# Side-chain swaps in an antibody against a Bdellovibrio putative acetyltransferase

The target is a putative acetyltransferase from Bdellovibrio: MKVENRLNDKFVLAIPGAGEGVLSYRRGRNNALDLYSTVVPEAARGQNLGDKLVRAALDFAKQEGVKVIPTCPYVAHWFSKHPEESGMLL

The starting antibody Fv, with its heavy chain (HC) and light chain (LC) each numbered sequentially, is: VH: EVQLVQSGAEVKKPGESLKISCKGSGYNSTDDFIGWVRQMPGKGLEWMGMIFPVISYTRYSPSFQGQVTISADKSITTAYLQWSSLKASDTAMYYCARYSLTDEGLTVDPWGQGTLVTVSS VL: DIVMTQTPLSSPVTLGQPASISCRSSQSLLPEYGDDSLSWLQQRPGQPPRLLIYKASSRASGVPDRFSGSGAGTDFTLKISRVEAEDVGVYYCMQLAFIPFTFGGGTKVEIK

Predicted structure:
């Protein structure tokens, strides 16, 4: 399963038979990725889709040399579980 | 059972510094956030900001950005709210609250008992 | 910033009668991820706030079943089916969908 980045809109992960996981973003201060909404289909909950979406967003931010803003509470919580990535926070 | 116990009431003069505390107990705090709320006399609740203690990351309401400092000491399970120079308009009740994210969503529970700060000449 | 608008500001109610409090958000609180991140808090006179309802309709532990929450998207309601004397206080809605979090202006429930 591979996360698609629809530039300046959202990260999308399609799951066969279960729909799509979506992490929506916009550009914020210092061109940071403002990660503001996470959507995971009910049928696909428990498959760690949020983790895959956040990691794809972080990989993209690292490639661009920018930080992220955790406007979505799920993303904020994700960083508390993965403190090794906290350097990516604006 | 999780509890939040705040430091006691304060009477201060304008220009003085102040640091109030919110101590948690009965919990596994690494995943939780602690937020601060102001209630001016006779007024409603105002969200000031929050800290993610594991990573020492803070978010502030725009109204409070640069006006206060939120910090934490994980080793003693304590969050802090701090002013470098108090104003009379800082007279208010201050609450801390715990934010927990579970499979059932984000909850704000429990709340501290409040710390009354009075700033007068 | 999401603005939360509560009505009414004051709700005087006869003991045993219902009360209904409305909360409206300036944007939808329903990401497609599931439940609305809308909470209702009770503040009795001289006490800290207390969580009543989370996820728009889920009662917190120890909250009597006369309290119920409903609504979705931008429009939410807290109902007290039969108001009791201990229900006197100020009720706040709070959105937890987007940081920074925001409160409604509060609704005072009192016995007339």
């Amino acid at each position: 399963m591979k996360v698609e980045n629809r530039l300046n809109d959202k990260f999308v992960l399609a799951i066969p038979g279960a729909g799509e996981g979506v992490l929506s973003y916009r550009r914020g201060r210092n061109n940071a990725l403002d990660l503001y909404s996470t959507v995971v289909p009910e049928a696909a909950r428990g498959q760690n889709l949020g983790d895959k979406l956040v990691r794809a967003a972080l990989d993209f931010a690292k490639q661009e040399g920018v930080k992220v803003i955790p406007t979505c509470p799920y993303v904020a919580h994700w960083f508390s579980k993965h403190p090794e990535e906290s350097g990516m926070l604006l | 059972e999780v509890q939040l116990v705040q430091s006691g009431a304060e009477v201060k003069k304008p220009g003085e510094s102040l640091k109030i505390s919110c101590k948690g107990s009965g919990y596994n705090s690494t995943d939780d956030f602690i937020g601060w709320v102001r209630q001016m006399p006779g007024k409603g609740l105002e969200w000031m900001g929050m800290i993610f203690p594991v990573i020492s990351y803070t978010r502030y309401s725009p109204s409070f950005q640069g006006q206060v400092t939120i910090s934490a000491d994980k080793s003693i399970t304590t969050a802090y709210l701090q002013w470098s120079s108090l104003k009379a308009s800082d007279t208010a009740m201050y609450y801390c609250a715990r934010y927990s994210l579970t499979d059932e969503g984000l909850t704000v529970d429990p709340w501290g008992q409040g710390t009354l700060v009075t700033v007068s000449s | 910033d999401i603005v939360m608008t509560q009505t009414p500001l004051s709700s005087p109610v006869t003991l045993g009668q219902p009360a209904s409090i409305s909360c409206r958000s300036s944007q939808s609180l329903l990401p497609e991820y599931g439940d609305d991140s809308l909470s209702w808090l009770q503040q009795r006179p001289g006490q800290p706030p207390r969580l009543l309802i989370y996820k728009a309709s889920s009662r917190a532990s120890g909250v009597p079943d006369r309290f119920s929450g409903s609504g979705a998207g931008t429009d939410f309601t807290l109902k007290i089916s039969r108001v009791e004397a201990e229900d006197v206080g100020v009720y706040y809605c709070m959105q937890l969908a987007f940081i920074p979090f925001t409160f409604g202006g509060g609704t005072k429930v009192e016995i007339k």

All the structures and binding effects described here are predicted by computer, and none has been measured.

## 1. HC I55L

The starting design is our first reference, the design each candidate is built from and compared with. Its HC I55 nestles against target F79, P83 and S86. Swapping it for leucine is expected to hurt badly, and the model can no longer place the antibody reliably. The two side chains are equally large, so the fit probably depends on where they branch.

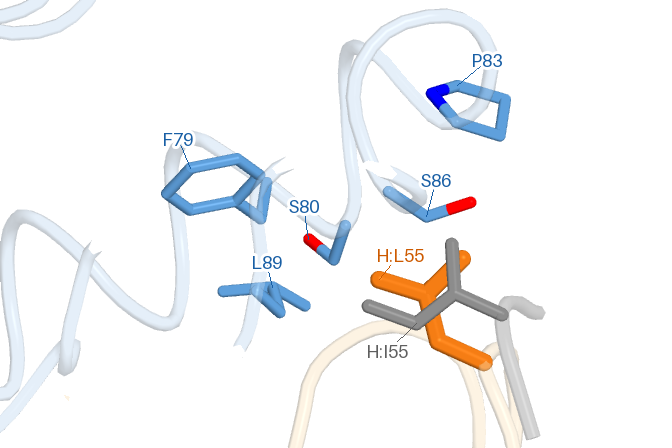
HC I55L, with the old side chain in gray, the new one in orange, and target F79, S80, P83, S86 and L89 in blue. Only one of the repeated predictions is pictured each time, with dashes for its possible hydrogen bonds; the description keeps to bonds found in a majority of the models.

## 2. LC E32D

LC E32 only grazes target V39, and this swap shortens it while keeping its charge. By the model, binding is about as likely as before, so the reference stays. Aspartate makes no lasting contact, suggesting that the extra reach contributes little.

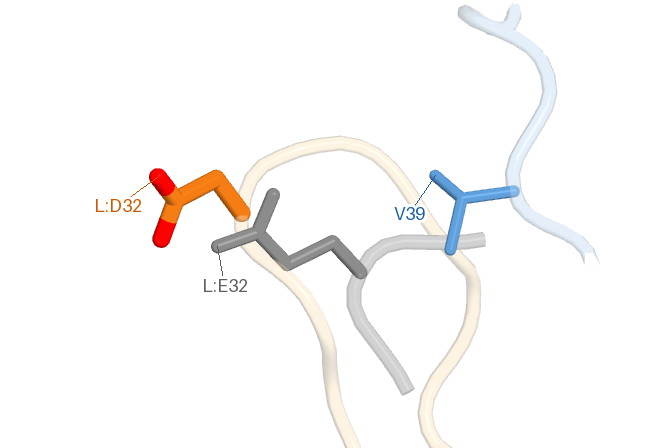
LC E32D beside target V39.

## 3. LC F98Q

In the third light-chain loop, LC F98 rests against target Y36. With glutamine here, the candidate is far more likely to bind, by the model, and becomes the reference. Glutamine keeps the Y36 contact and also reaches target T71. A flexible polar side chain may suit these hydroxyl-bearing neighbors better than a rigid, greasy ring does.

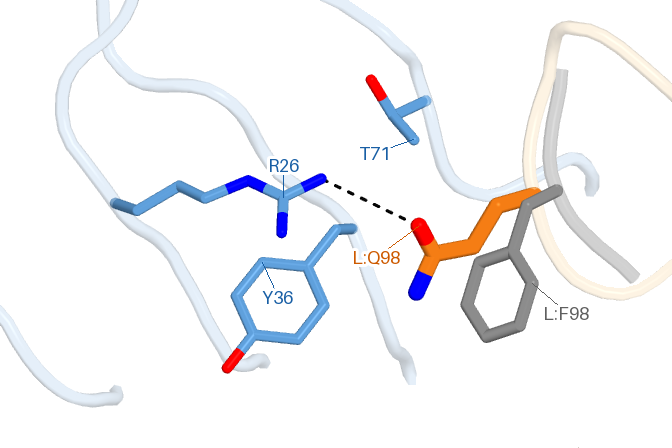
LC F98Q with target R26, Y36 and T71.

## 4. LC P31N

Asparagine replaces LC P31, which leans on target V39. The swap is expected to make little difference and is not kept. The new residue just brushes target T38 and V39, so proline's closer contact seems dispensable.

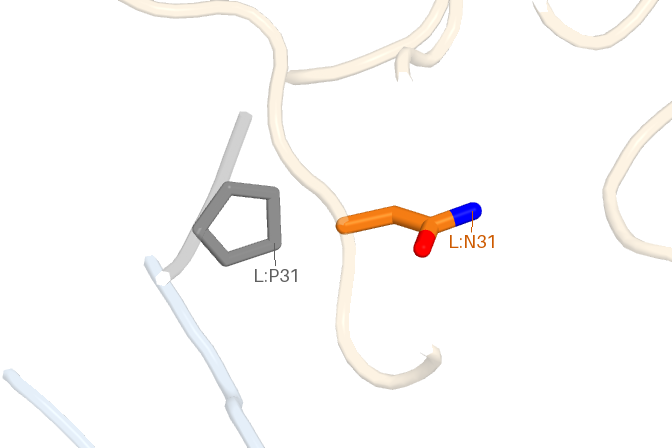
LC P31N, with the old binder laid onto the new pose.

## 5. LC Q98I

LC Q98, lying against target Y36 and T71, becomes isoleucine. The model finds this candidate much less likely to bind. Both contacts grow faint, and a new salt bridge from LC D35 to target R45 does not make up for it. Isoleucine probably lacks the reach or polarity that this spot favors.

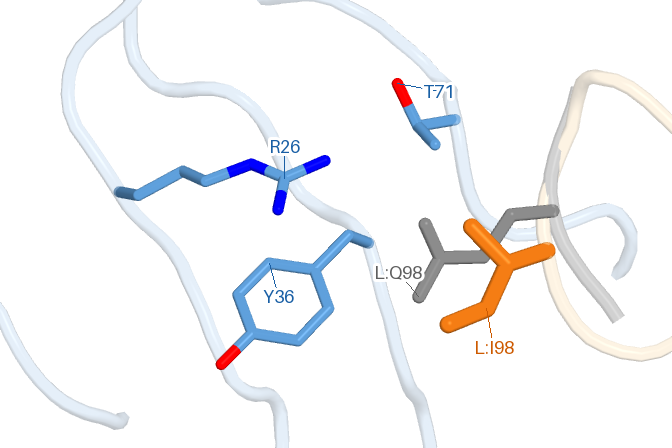
LC Q98I near target R26, Y36 and T71.

## 6. LC I99H

LC I99 sits against target T71, and their backbones share a hydrogen bond. Histidine in its place is expected to hurt severely. No dependable bound arrangement emerges, leaving no contacts to inspect, but the ring may be too bulky to let the backbones meet.

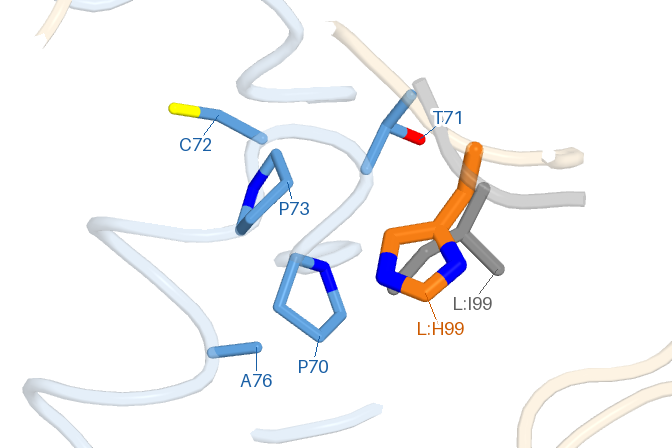
LC I99H with target P70, T71, C72, P73 and A76.

## 7. HC I55S

This candidate puts serine where HC I55 meets target F79, P83 and S86. It is less likely to bind, by the model. Serine touches target S80 instead, and although HC F52 and LC Y33 gain contacts, HC F33 leaves target H77 and HC Y57 loses its hydrogen bond to target L90. Taken with the leucine result, this suggests that the patch needs both nonpolar bulk and a particular shape.

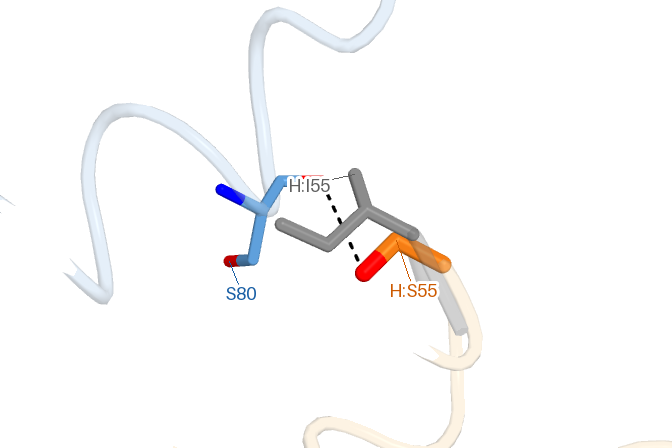
HC I55S near target S80, with the old binder laid onto the new pose.

## 8. LC Y33L

LC Y33, in contact with target V39, is swapped for leucine. The expected effect is neutral, and tyrosine stays. Leucine settles against target P41, while HC D31 picks up target H77. One modest nonpolar contact may simply be standing in for another.

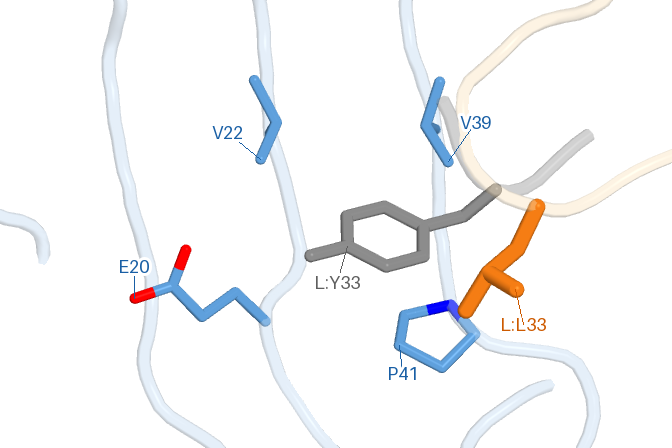
LC Y33L among target E20, V22, V39 and P41.

## 9. HC Y57V

HC Y57 lies across target P70 and L89 and hydrogen-bonds to the backbone of target L90. Valine here makes binding far less likely in the model, which cannot settle on a convincing complex. Such a short side chain presumably fails to span this surface, and it has no group to make the hydrogen bond.

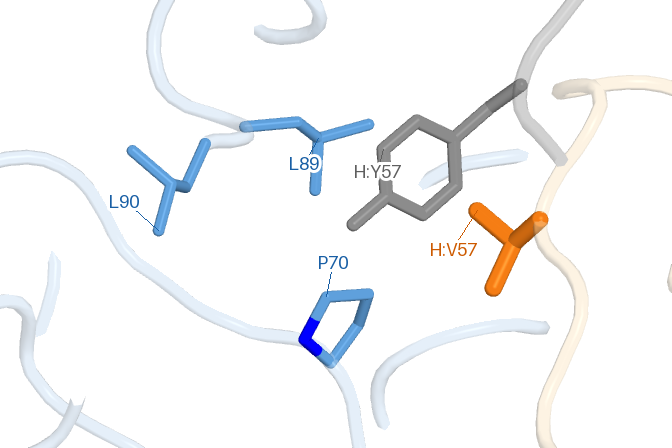
HC Y57V with target P70, L89 and L90.

## 10. HC F52I

Isoleucine replaces HC F52, whose ring touches target A76. This swap is expected to help, and it joins LC F98Q in the reference. Isoleucine contacts both A76 and S80 of the target, and nearby HC V54 now meets S80 too. Removing the ring may let the loop sit more snugly along the target helix.

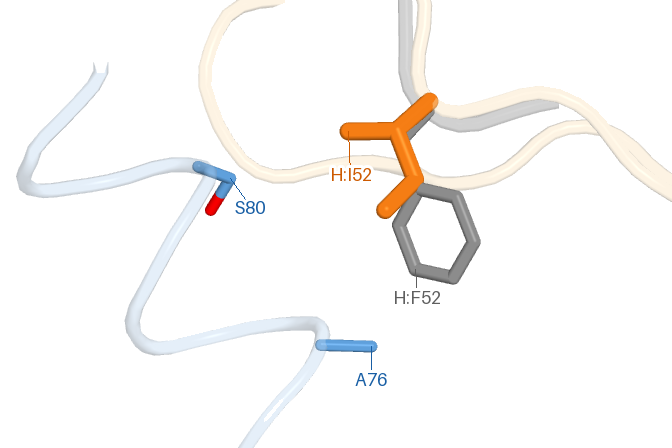
HC F52I beside target A76 and S80.

## 11. HC Y57W

Tryptophan takes over from HC Y57, the partner of target P70, L89 and L90. By the model, the chance of binding hardly moves, and the reference is unchanged. Tryptophan preserves those contacts, including the hydrogen bond, though HC R59 loses its bond to the target P70 backbone. A large aromatic that can donate a hydrogen bond seems to be what matters.

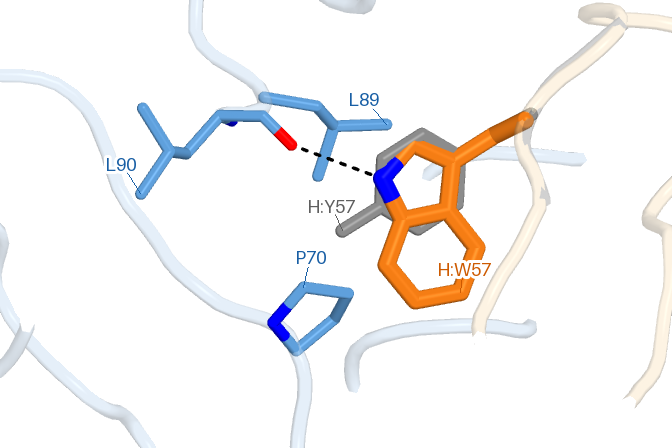
HC Y57W against target P70, L89 and L90.

## 12. LC Q98I

With HC I52 now in place, LC Q98 still contacts target Y36 and T71 and is swapped for isoleucine. The change is expected to hurt. Isoleucine only skims target Y36, T71 and P73, and gains elsewhere, HC D31 with target S80 and LC Y33 with target V40, do not compensate. Glutamine's advantage in both backgrounds points to a better local fit.

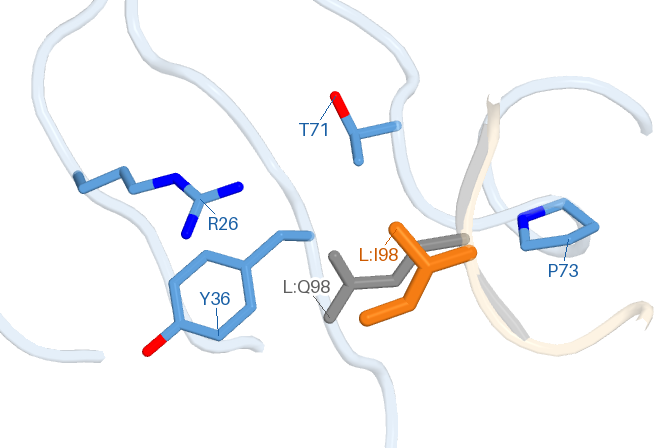
LC Q98I with target R26, Y36, T71 and P73.

## 13. HC D31E

HC D31 forms a salt bridge with target K81, and glutamate lengthens it by one carbon. The model rates this candidate about as likely to bind as the reference, so aspartate remains. Glutamate touches target S80 and K81 and makes a backbone hydrogen bond to S80, but the salt bridge is gone. The gains and the loss may roughly cancel.

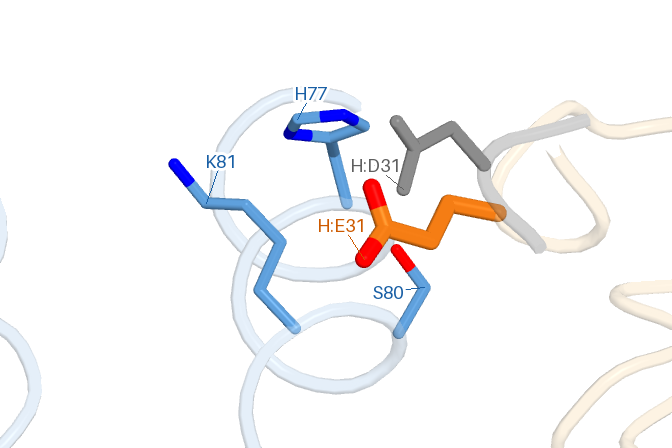
HC D31E near target H77, S80 and K81.

## 14. HC F33R

The ring of HC F33 covers target A76 and H77. Swapping it for arginine is expected to hurt a great deal. Arginine retains H77 and hydrogen-bonds to the target P73 backbone, but loses A76. Pulling a charged group out of water is costly, and the new bond probably cannot repay that cost.

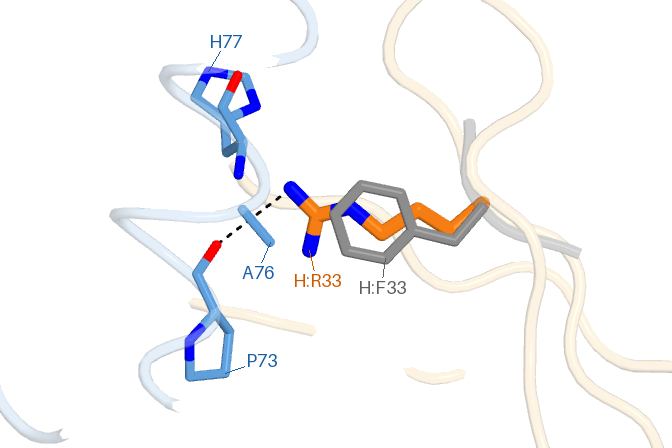
HC F33R with target P73, A76 and H77.

## 15. LC I99L

Leucine replaces LC I99, which touches target T71 and bonds to its backbone. This is expected neither to help nor to hurt, and it is not carried forward. Both interactions survive, suggesting that either aliphatic shape fits. Elsewhere, HC R59 shifts its hydrogen bond from target P70 to T71, and HC Y57 loses its bond to target L90.

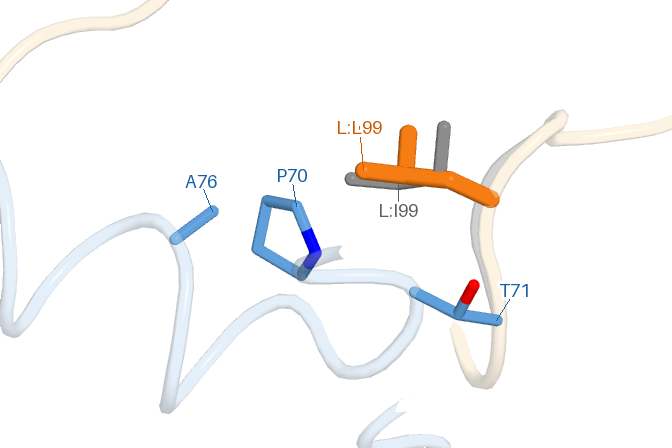
LC I99L beside target P70, T71 and A76.

## 16. HC R59S

HC R59, hydrogen-bonded to the backbone of target P70, is cut back to serine. Binding is about equally likely, by the model, and the reference holds. Serine has no consistent partner, and the bond from HC Y57 to target L90 also disappears. Neither bond looks essential, perhaps because water can substitute, so the value of HC Y57 may lie mostly in its ring.

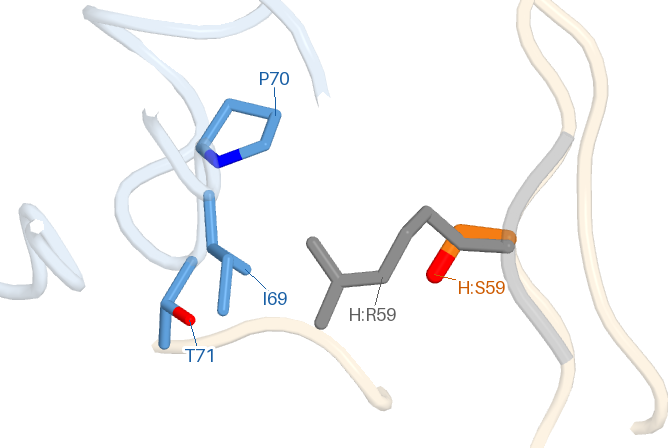
HC R59S near target I69, P70 and T71.

## 17. LC I99S

This candidate places serine at LC I99, the residue resting on target T71. The model judges it less likely to bind. Serine keeps the bond between the backbones and adds another to the T71 backbone, while HC R59 switches from target P70 to T71. Isoleucine's snug contact is lost, however, and an extra hydrogen bond apparently cannot replace it.

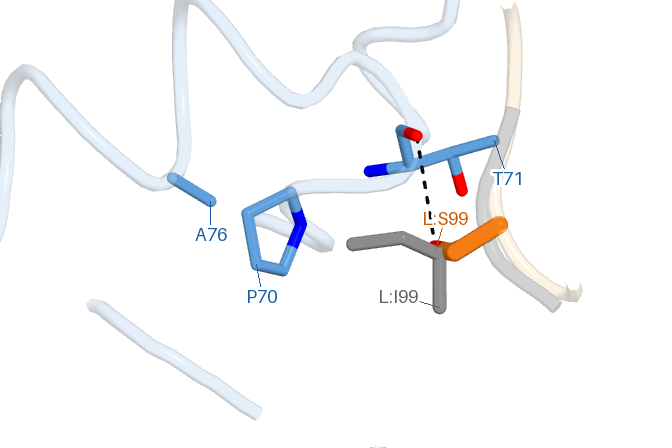
LC I99S with target P70, T71 and A76.

## 18. LC P31D

LC P31, which sits against target V39, becomes aspartate. The swap is expected to help, making this candidate the reference. Aspartate has only glancing contact with target T38 and V39, just like the asparagine that made no difference, so its contacts do not explain the gain. Its negative charge may play a part.

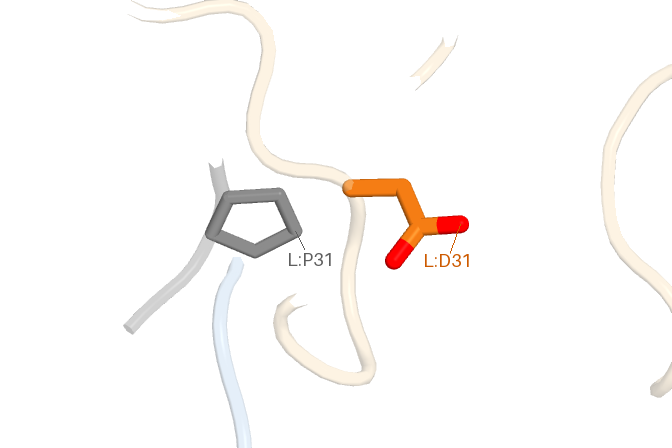
LC P31D, with the old binder laid onto the new pose.

## The best design and what the target wants

The best design combines LC F98Q, HC F52I and LC P31D. By the model, it is far more likely to bind than the starting antibody, and its interface is predicted with confidence.

Its sequence is: VH: EVQLVQSGAEVKKPGESLKISCKGSGYNSTDDFIGWVRQMPGKGLEWMGMIIPVISYTRYSPSFQGQVTISADKSITTAYLQWSSLKASDTAMYYCARYSLTDEGLTVDPWGQGTLVTVSS VL: DIVMTQTPLSSPVTLGQPASISCRSSQSLLDEYGDDSLSWLQQRPGQPPRLLIYKASSRASGVPDRFSGSGAGTDFTLKISRVEAEDVGVYYCMQLAQIPFTFGGGTKVEIK

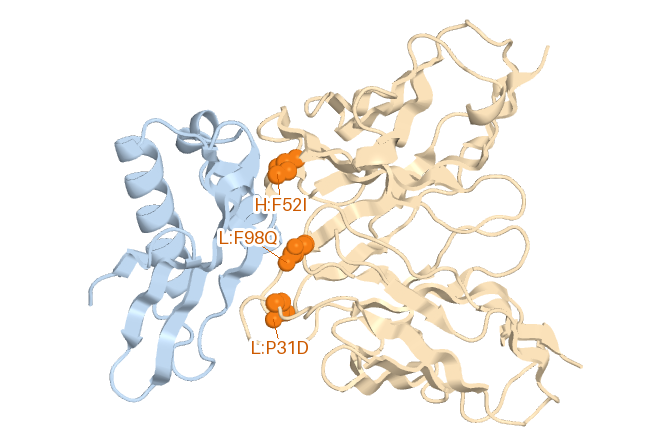
The whole final complex, with the target in pale blue, the binder in pale orange, and side chains that differ from the start as orange spheres.

The predictions favor closely fitted nonpolar side chains along the target's helical surface from P73 to S86. That means phenylalanine at HC 33, isoleucine over phenylalanine at HC 52, and isoleucine at HC 55. HC V54, HC L101, HC L106 and LC F101 also line this surface, though no swap tests them. Beside it, HC 57 calls for a large aromatic, tyrosine or tryptophan, to span target P70 and L89.

Around target Y36 and T71, the model prefers glutamine at LC 98 and isoleucine or leucine at LC 99, where side-chain contact accompanies a hydrogen bond between backbones. Aspartate is favored at LC 31. In the final complex, neighboring LC E32 bonds backbone to backbone with target T38 and V40. LC 32, LC 33, HC 31 and HC 59 each tolerate the one alternative tried.

The swaps to avoid, as predicted, are arginine at HC 33, leucine or serine at HC 55, valine at HC 57, isoleucine or a return to phenylalanine at LC 98, and histidine or serine at LC 99. At the heart of this interface, the predictions favor keeping a well-fitted side chain over trading it for an extra hydrogen bond.